# Mutations in a minibinder against a Clostridium septicum MGA regulator

A phenylalanine near the target's C-terminus stands out in this site, with side chains from both the first and third helices of the binder gathered around its ring. The target is the M protein trans-acting positive regulator (MGA) HTH domain-containing protein of Clostridium septicum, and the sequence shown may be one domain of it.

Target sequence: MFKENLLESSEKIEIEILKTLYINNGNFSKYNFCNELHISFPTLKLYIKNINMMFSNHCNGQASIHIIKETILLKYKTDISLDNFISIYRKFIKI

Starting minibinder, 84 residues: DEEKQKLMNMFEFIMGFMKYLMEKALKKAKSEEKKKKIKEIHQEFASQAQGLKKEAEKSKEYKKISNKLQAVFFNSAQQMLDVL

Structure prediction before any mutation:
């Protein structure tokens, strides 16, 4: 249960990263992410890698997050409602 | 056709993600009856999505079809949550 709780906490942070990117038109400062989430940049890179693995494995690569200098950029190839997507995904993580 | 490609991208995104959500729901389901219902919801989703994909071969109303596909997706995902 303890390790399972850590995994759930990781997914909650991953969702917060996606939400922050959506609210900020697909981009956000890596420094602001680290400050707001109270994590190091290597740890942020790990969360981003996990999100990209989820997109690759489960969304057929139709979205990805890129690190370009000081900016974290969300790219996607579809018109899905990201607000609704994040909302429904968050509900599945809470259960 | 850019709108058609966006619709095909939407099918790719949603088909993969709905399977992923089903797998999460199956792990949380406490009974075989709930697991059966979750699988049935996914099967109905897949049937509706396939019907929309066939509609896209006949109609050029790609944005309307995309909106229908998203509605089917969100409704099916909510049904899985309601089972749990």
């Amino acid at each position: 249960m303890f390790k399972e709780n850590l995994l759930e906490s990781s997914e909650k942070i991953e969702i917060e990263i996606l939400k922050t990117l959506y609210i900020n038109n697909g981009n956000f400062s890596k420094y602001n992410f680290c400050n707001e989430l109270h994590i190091s940049f290597p740890t942020l890179k790990l969360y981003i890698k996990n999100i990209n693995m989820m997109f690759s494995n489960h969304c057929n690569g139709q979205a990805s997050i890129h690190i370009i200098k000081e900016t974290i950029l969300l790219k996607y190839k579809t018109d899905i409602s990201l607000d609704n997507f994040i909302s429904i995904y968050r509900k599945f993580i809470k259960i | 056709d850019e709108e058609k490609q966006k619709l095909m991208n939407m099918f790719e995104f949603i088909m993969g993600f709905m399977k992923y959500l089903m797998e999460k729901a199956l792990k949380k389901a406490k009974s075989e009856e709930k697991k059966k219902k979750i699988k049935e919801i996914h099967q109905e989703f897949a049937s509706q999505a396939q019907g929309l994909k066939k509609e896209a071969e006949k109609s050029k109303e790609y944005k309307k079809i995309s909106n229908k596909l998203q509605a089917v997706f969100f409704n099916s995902a909510q049904q899985m949550l309601d089972v749990l």

Nothing here has been tested in the lab: all structures and effects on binding are computational predictions.

That phenylalanine is target Phe92, which lies in a helical stretch with Phe85, Ile88 and Tyr89. The binder also covers target loops around Cys59 and Ile80. Each design is made from the reference, meaning the best design so far, and compared with it. The starting minibinder is the first reference.

## F13Y and L81M

With F13Y and L81M, the design ranks far lower than the reference. Binder Phe13, on helix 1, normally nestles among target Cys59, Gln62, Thr78, Ile80 and Phe85, while binder Leu81, on helix 3, meets target Ile88, Lys91 and Phe92. An added hydroxyl may suit the first pocket poorly, but the variant has no reliable modelled position to confirm this.

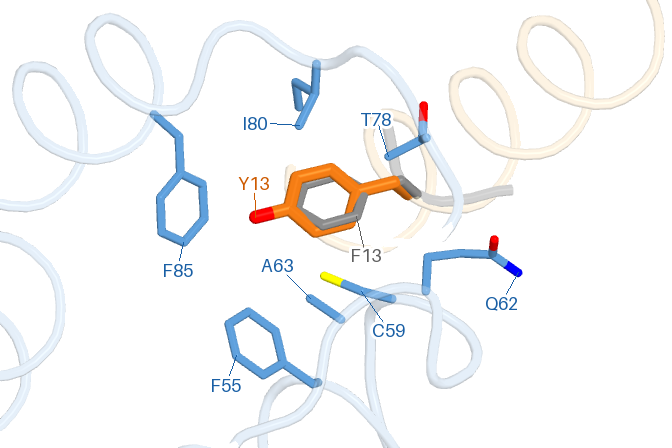
Binder F13Y near target Cys59, Gln62 and Phe85, with the old side chain gray, the new one orange and target residues blue. Dashes in these pictures mark polar contacts in a single prediction; the text follows the consensus of the predictions, so the two can differ.

## Q70I and A77W

The predicted effect of Q70I with A77W is strongly negative. On helix 3, binder Gln70 hydrogen-bonds to the backbone of target Ser81, and binder Ala77 fits against target Ile88 and Phe92. Isoleucine cannot make that side-chain bond, and tryptophan may be too bulky, although the new complex is too uncertain to tell.

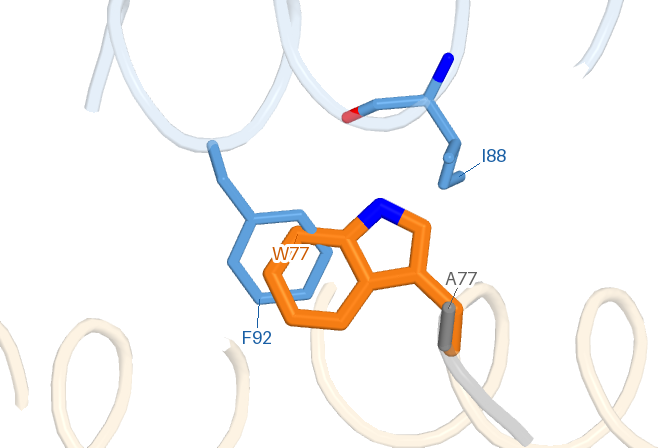
Binder A77W, overlaid on the reference pose, beside target Ile88 and Phe92.

## E12N and F17V

E12N plus F17V is expected to give a much weaker binder. In the reference, binder Glu12 touches target Asn60 and Gln62, and binder Phe17 spans target Met54, Cys59, Phe85 and Tyr89. The variant cannot be placed with confidence. Valine, short and a poor helix former, plausibly leaves that hydrophobic patch underfilled.

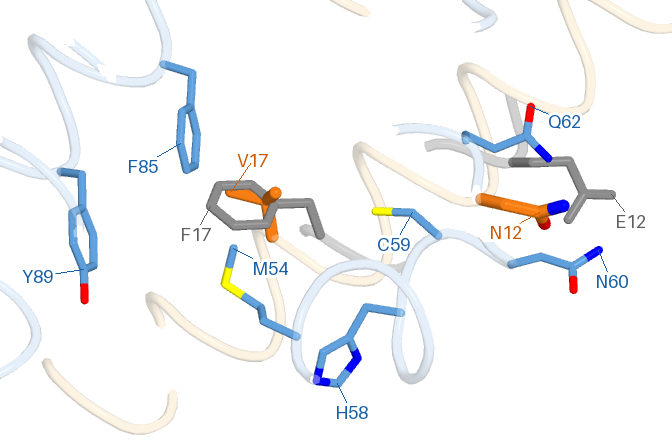
Binder F17V and E12N with target Met54, Asn60, Phe85 and Tyr89.

## F13M and F17Y

Combining F13M and F17Y ranks far lower. Binder Met13 keeps the old neighbours except target Thr78, while binder Tyr17 loses target Met54 and hydrogen-bonds to the backbone of target Phe85. Helix 3 also gives up some packing against target Asn84, Phe85 and Phe92, suggesting a disturbed fit that the new bond does not offset.

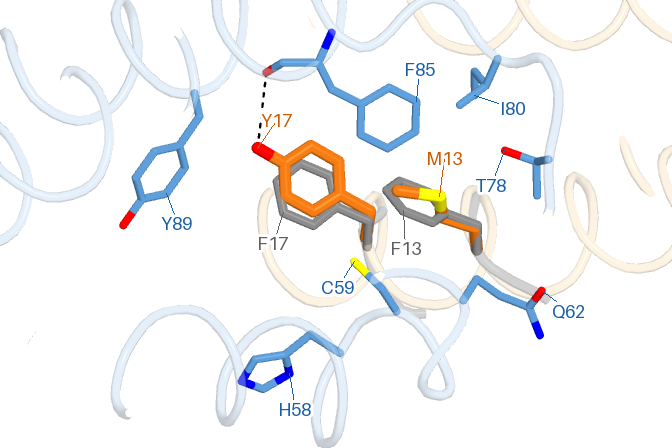
Binder F13M and F17Y among target Cys59, Ile80, Phe85 and Tyr89.

## Y20F and L81T

Y20F with L81T has a large negative predicted effect. The reference's Tyr20 rests on target Met54, His58 and Tyr89 and hydrogen-bonds to the last. Phenylalanine lacks the hydroxyl, and threonine at binder position 81 offers less hydrophobic surface to target Phe92. Either could matter, as no dependable pose emerges.

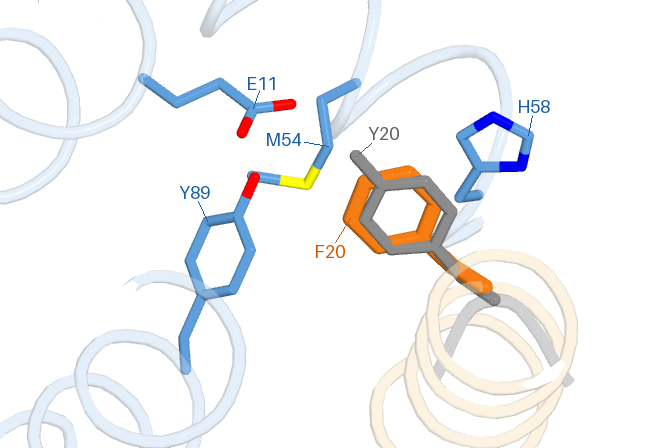
Binder Y20F beside target Met54, His58 and Tyr89.

## E12S and Q70H

A much weaker binder is expected from E12S and Q70H. Binder Ser12 still touches target Asn60 but loses the backbone hydrogen bond to it, along with the contact to target Gln62. Binder His70 only grazes target Ile80 and Ser81, and binder Gln78 lets go of target Lys91. New packing on target Phe55 and Tyr89 apparently cannot replace these polar links.

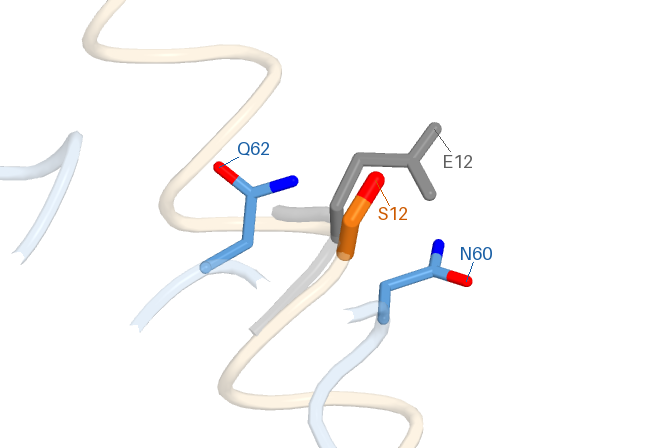
Binder E12S next to target Asn60 and Gln62.

## Y20F and L21Q

The design carrying Y20F and L21Q ranks far lower. The hydroxyl that bonds to target Tyr89 is again removed, and a polar amide replaces binder Leu21 against target Phe92. Its placement on the target is unresolved. Both Y20F designs also change a leucine, so the hydroxyl's own worth remains unclear.

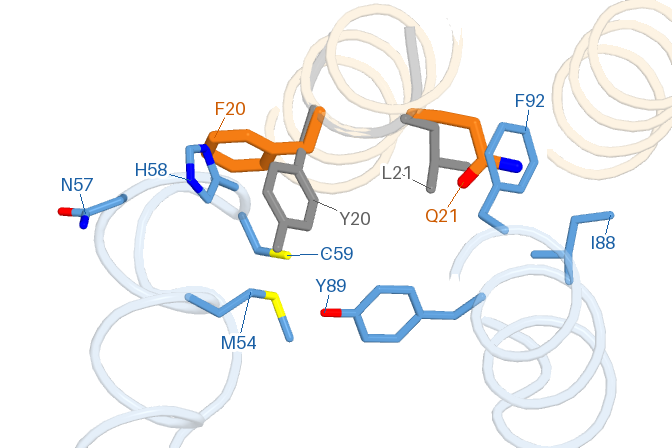
Binder Y20F and L21Q, overlaid on the reference pose, near target His58, Tyr89 and Phe92.

## K24Y and K28M

For K24Y with K28M, the predicted effect is negative. Binder Lys24 forms a salt bridge with target Glu11, whereas the tyrosine leans on target Phe92. Binder Lys28 touches target Ile95 and bonds to its backbone, whereas the methionine finds no lasting partner. Hydrophobic bulk seems a poor trade for these polar interactions.

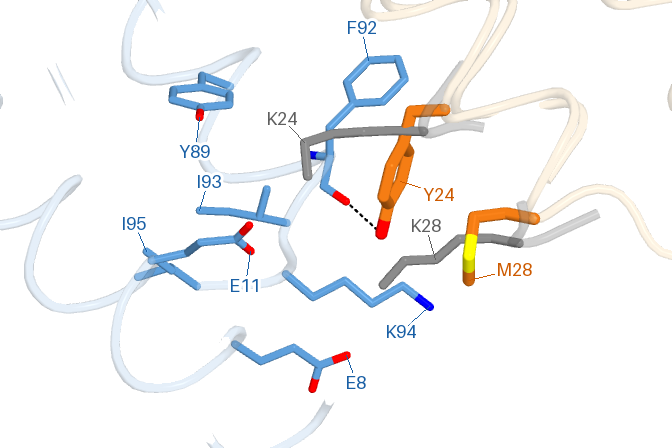
Binder K24Y and K28M with target Glu11, Phe92 and Ile95.

## A25S and K28R

A25S and K28R leave the ranking essentially unchanged and are not carried forward. Binder position 25 hardly reaches target Phe92 with either side chain, and binder Arg28 reproduces lysine's contacts with target Ile95. Elsewhere, new backbone hydrogen bonds to target Thr78 may balance some lost packing.

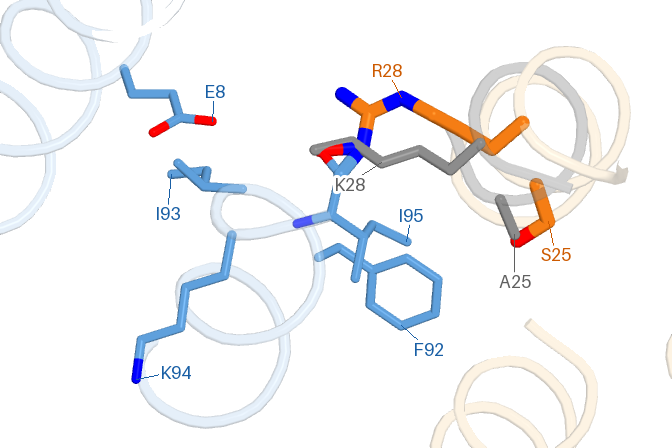
Binder K28R and A25S near target Phe92 and Ile95.

## F17M and K24Y

Together, F17M and K24Y rank far lower. A flexible chain replaces the binder ring that lies against target Phe85 and Tyr89, and the positive charge facing target Glu11 disappears. Both losses could contribute, but there is no trustworthy model of the new contacts.

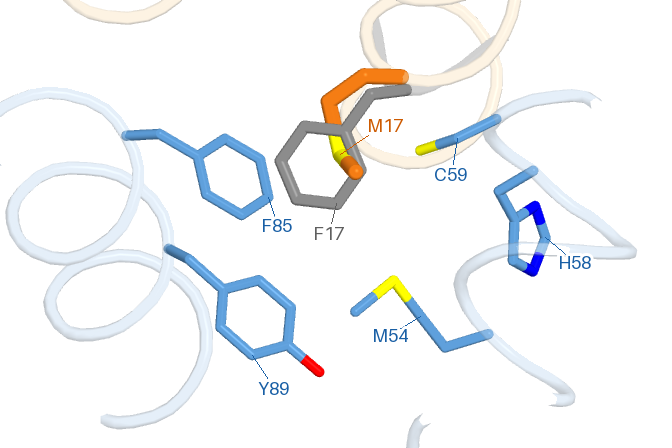
Binder F17M among target Met54, Cys59, Phe85 and Tyr89.

## K6R and L21I

The predicted effect of K6R and L21I is roughly neutral, so the reference stays. Binder Lys6 only brushes target Thr78 and Asp79, while arginine adds a backbone hydrogen bond to the former and a salt bridge to the latter. Binder Ile21 covers target Phe92 as leucine does. Packing lost by binder Phe13, Phe17 and Phe74 may cancel the gains.

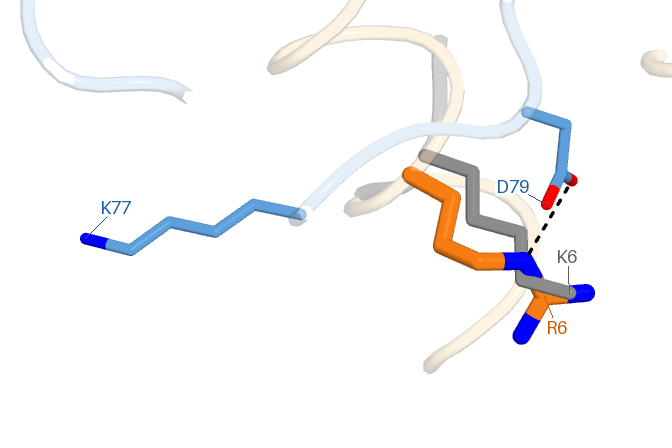
Binder K6R beside target Lys77 and Asp79.

## E12R and K24R

With E12R and K24R, the design ranks higher and becomes the reference. Binder Arg12 retains the backbone hydrogen bond to target Asn60 and the packing on target Gln62, though it no longer packs against Asn60. Binder Arg24 preserves the salt bridge to target Glu11 and also reaches target Ile93. Longer reach with the same charge is a plausible benefit, but neither mutation is tested alone.

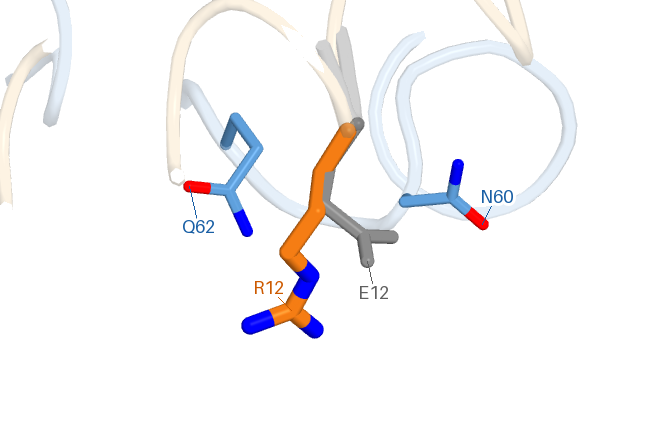
Binder E12R next to target Asn60 and Gln62.

## F13I and K63N

F13I with K63N is expected to bind much more weakly than the new reference. Branched isoleucine replaces the binder's flat ring beside target Cys59 and Phe85, and the salt bridge from binder Lys63, on helix 3, to target Asp79 is forfeited. With no credible bound arrangement, the effects of shape and charge remain conjecture.

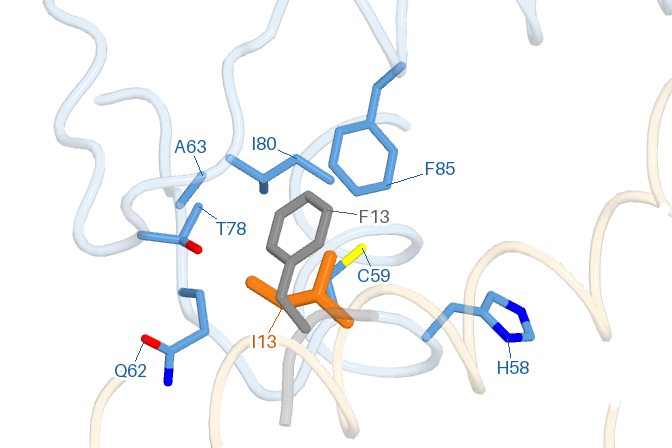
Binder F13I among target Cys59, Gln62, Ile80 and Phe85.

## Q70E and F74A

The Q70E and F74A design ranks lower. Binder Glu70 keeps the bond to the backbone of target Ser81 and adds one to target Asn84, but leaves target Ile80. Binder Phe74 covers target Ile80, Asn84, Phe85 and Ile88, whereas alanine scarcely reaches Ile88. The lost hydrophobic cover is the likely cost, even though binder Phe73 now meets target Ile88.

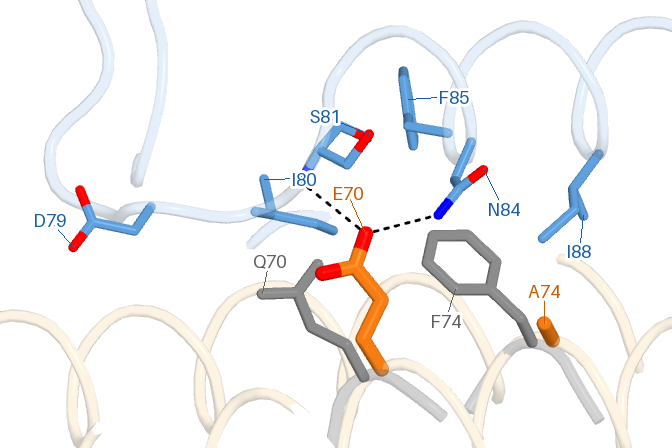
Binder Q70E and F74A with target Ile80, Ser81, Asn84 and Ile88.

## F17M and L81R

F17M and L81R have a strongly negative predicted effect. The binder again loses its ring at position 17, and a positive charge replaces the leucine lying against target Lys91, Phe92 and Ile95. Repulsion from that lysine is possible, though the variant's pose is too doubtful to show it.

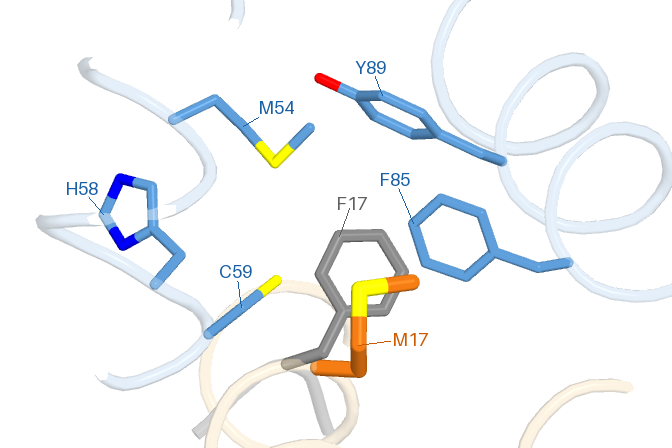
Binder F17M, overlaid on the reference pose, near target Cys59, Phe85 and Tyr89.

## M10S and K28A

M10S plus K28A is expected to give a stronger binder, and both join the reference. Where binder Met10 lies across target Thr78, Asp79 and Ile80, serine hydrogen-bonds to the Asp79 backbone and still touches Ile80. Binder Gln70 bonds to that backbone too, and binder Glu3 no longer sits near the like charge of target Asp79.

Binder Ala28 keeps contact with target Ile95 without lysine's hydrogen bond. A better fit to the target's Asp79 loop may explain the gain, although the two mutations are not separated.

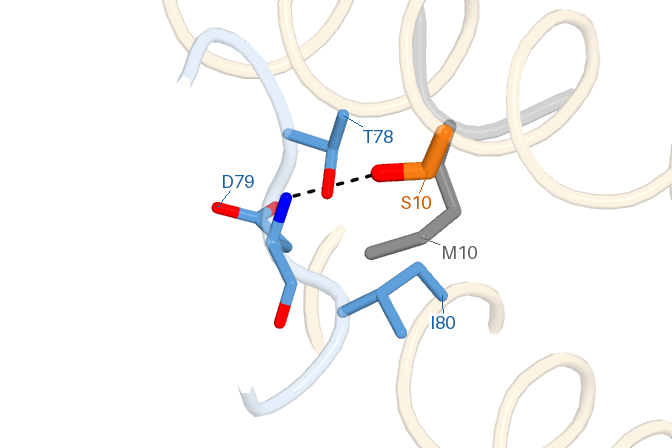
Binder M10S beside target Thr78, Asp79 and Ile80.

## N9E and L81Y

Adding N9E and L81Y gives a design that ranks lower. Binder Glu9 stays against target Gln62 and Lys77 but cannot donate asparagine's hydrogen bond to the Lys77 backbone. Binder Tyr81 keeps leucine's contacts and adds target Ile95. However, binder Ala77 and Met80 come off target Phe92, and binder Arg24 loses its salt bridge, perhaps because the larger ring shifts this end of the interface.

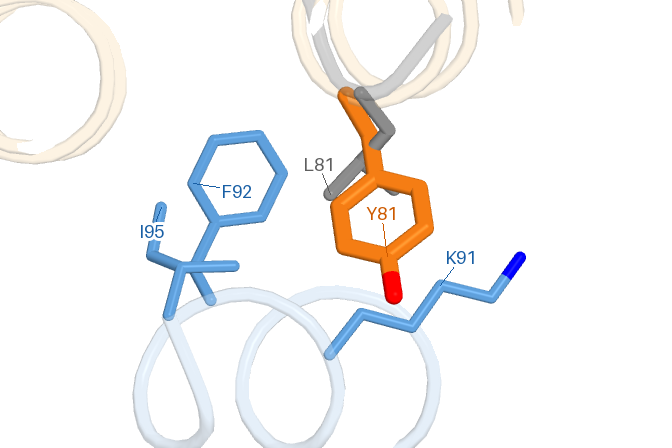
Binder L81Y with target Lys91, Phe92 and Ile95.

## F13E and A77I

For F13E with A77I, the predicted effect is large and negative. Glutamate would bury a charge where binder Phe13 meets target Cys59, Tyr76 and Phe85, and isoleucine may crowd target Ile88 and Phe92. Both explanations rest on the reference structure, since the variant has no convincing placement.

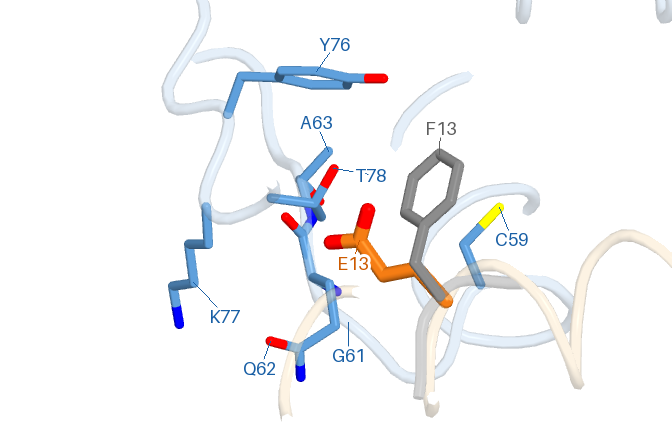
Binder F13E, overlaid on the reference pose, near target Cys59, Gln62 and Tyr76.

## The final design: M10S, E12R, K24R and K28A

The best design carries these four helix 1 mutations. It ranks far higher than the starting minibinder, and its interface is predicted with confidence.

Final sequence: DEEKQKLMNSFRFIMGFMKYLMERALKAAKSEEKKKKIKEIHQEFASQAQGLKKEAEKSKEYKKISNKLQAVFFNSAQQMLDVL

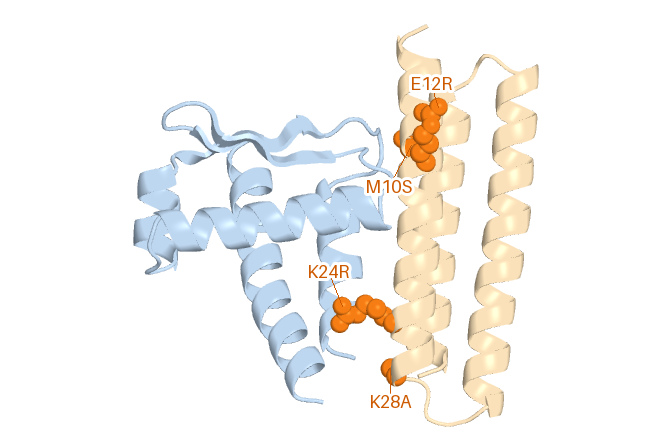
The whole final complex, with the target pale blue, the binder pale orange and side chains that differ from the start as orange spheres.

## What this target wants from a binder

The predictions favor a hydrophobic centre built on binder Phe13 and Phe17, against target Cys59 and Phe85, with binder Tyr20 beside target His58 and Tyr89. Around target Ile88 and Phe92, they favor a large hydrophobic residue at binder position 74, a small one at 77, leucine at 81, and leucine or isoleucine at 21.

At the edges, the preferred binder residues are hydrogen-bond donors for the target's loop backbone (Asn9, Ser10 and Gln70) and a positive side chain at 24, arginine in the best design, facing target Glu11. Binder position 12 accepts arginine, and 28 can be as small as alanine.

The predictions argue against replacing either central phenylalanine, enlarging binder Ala77, putting polar residues at binder positions 21 or 81, or removing the charge at 24. Because the mutations come in pairs, each of these single-position preferences is an inference.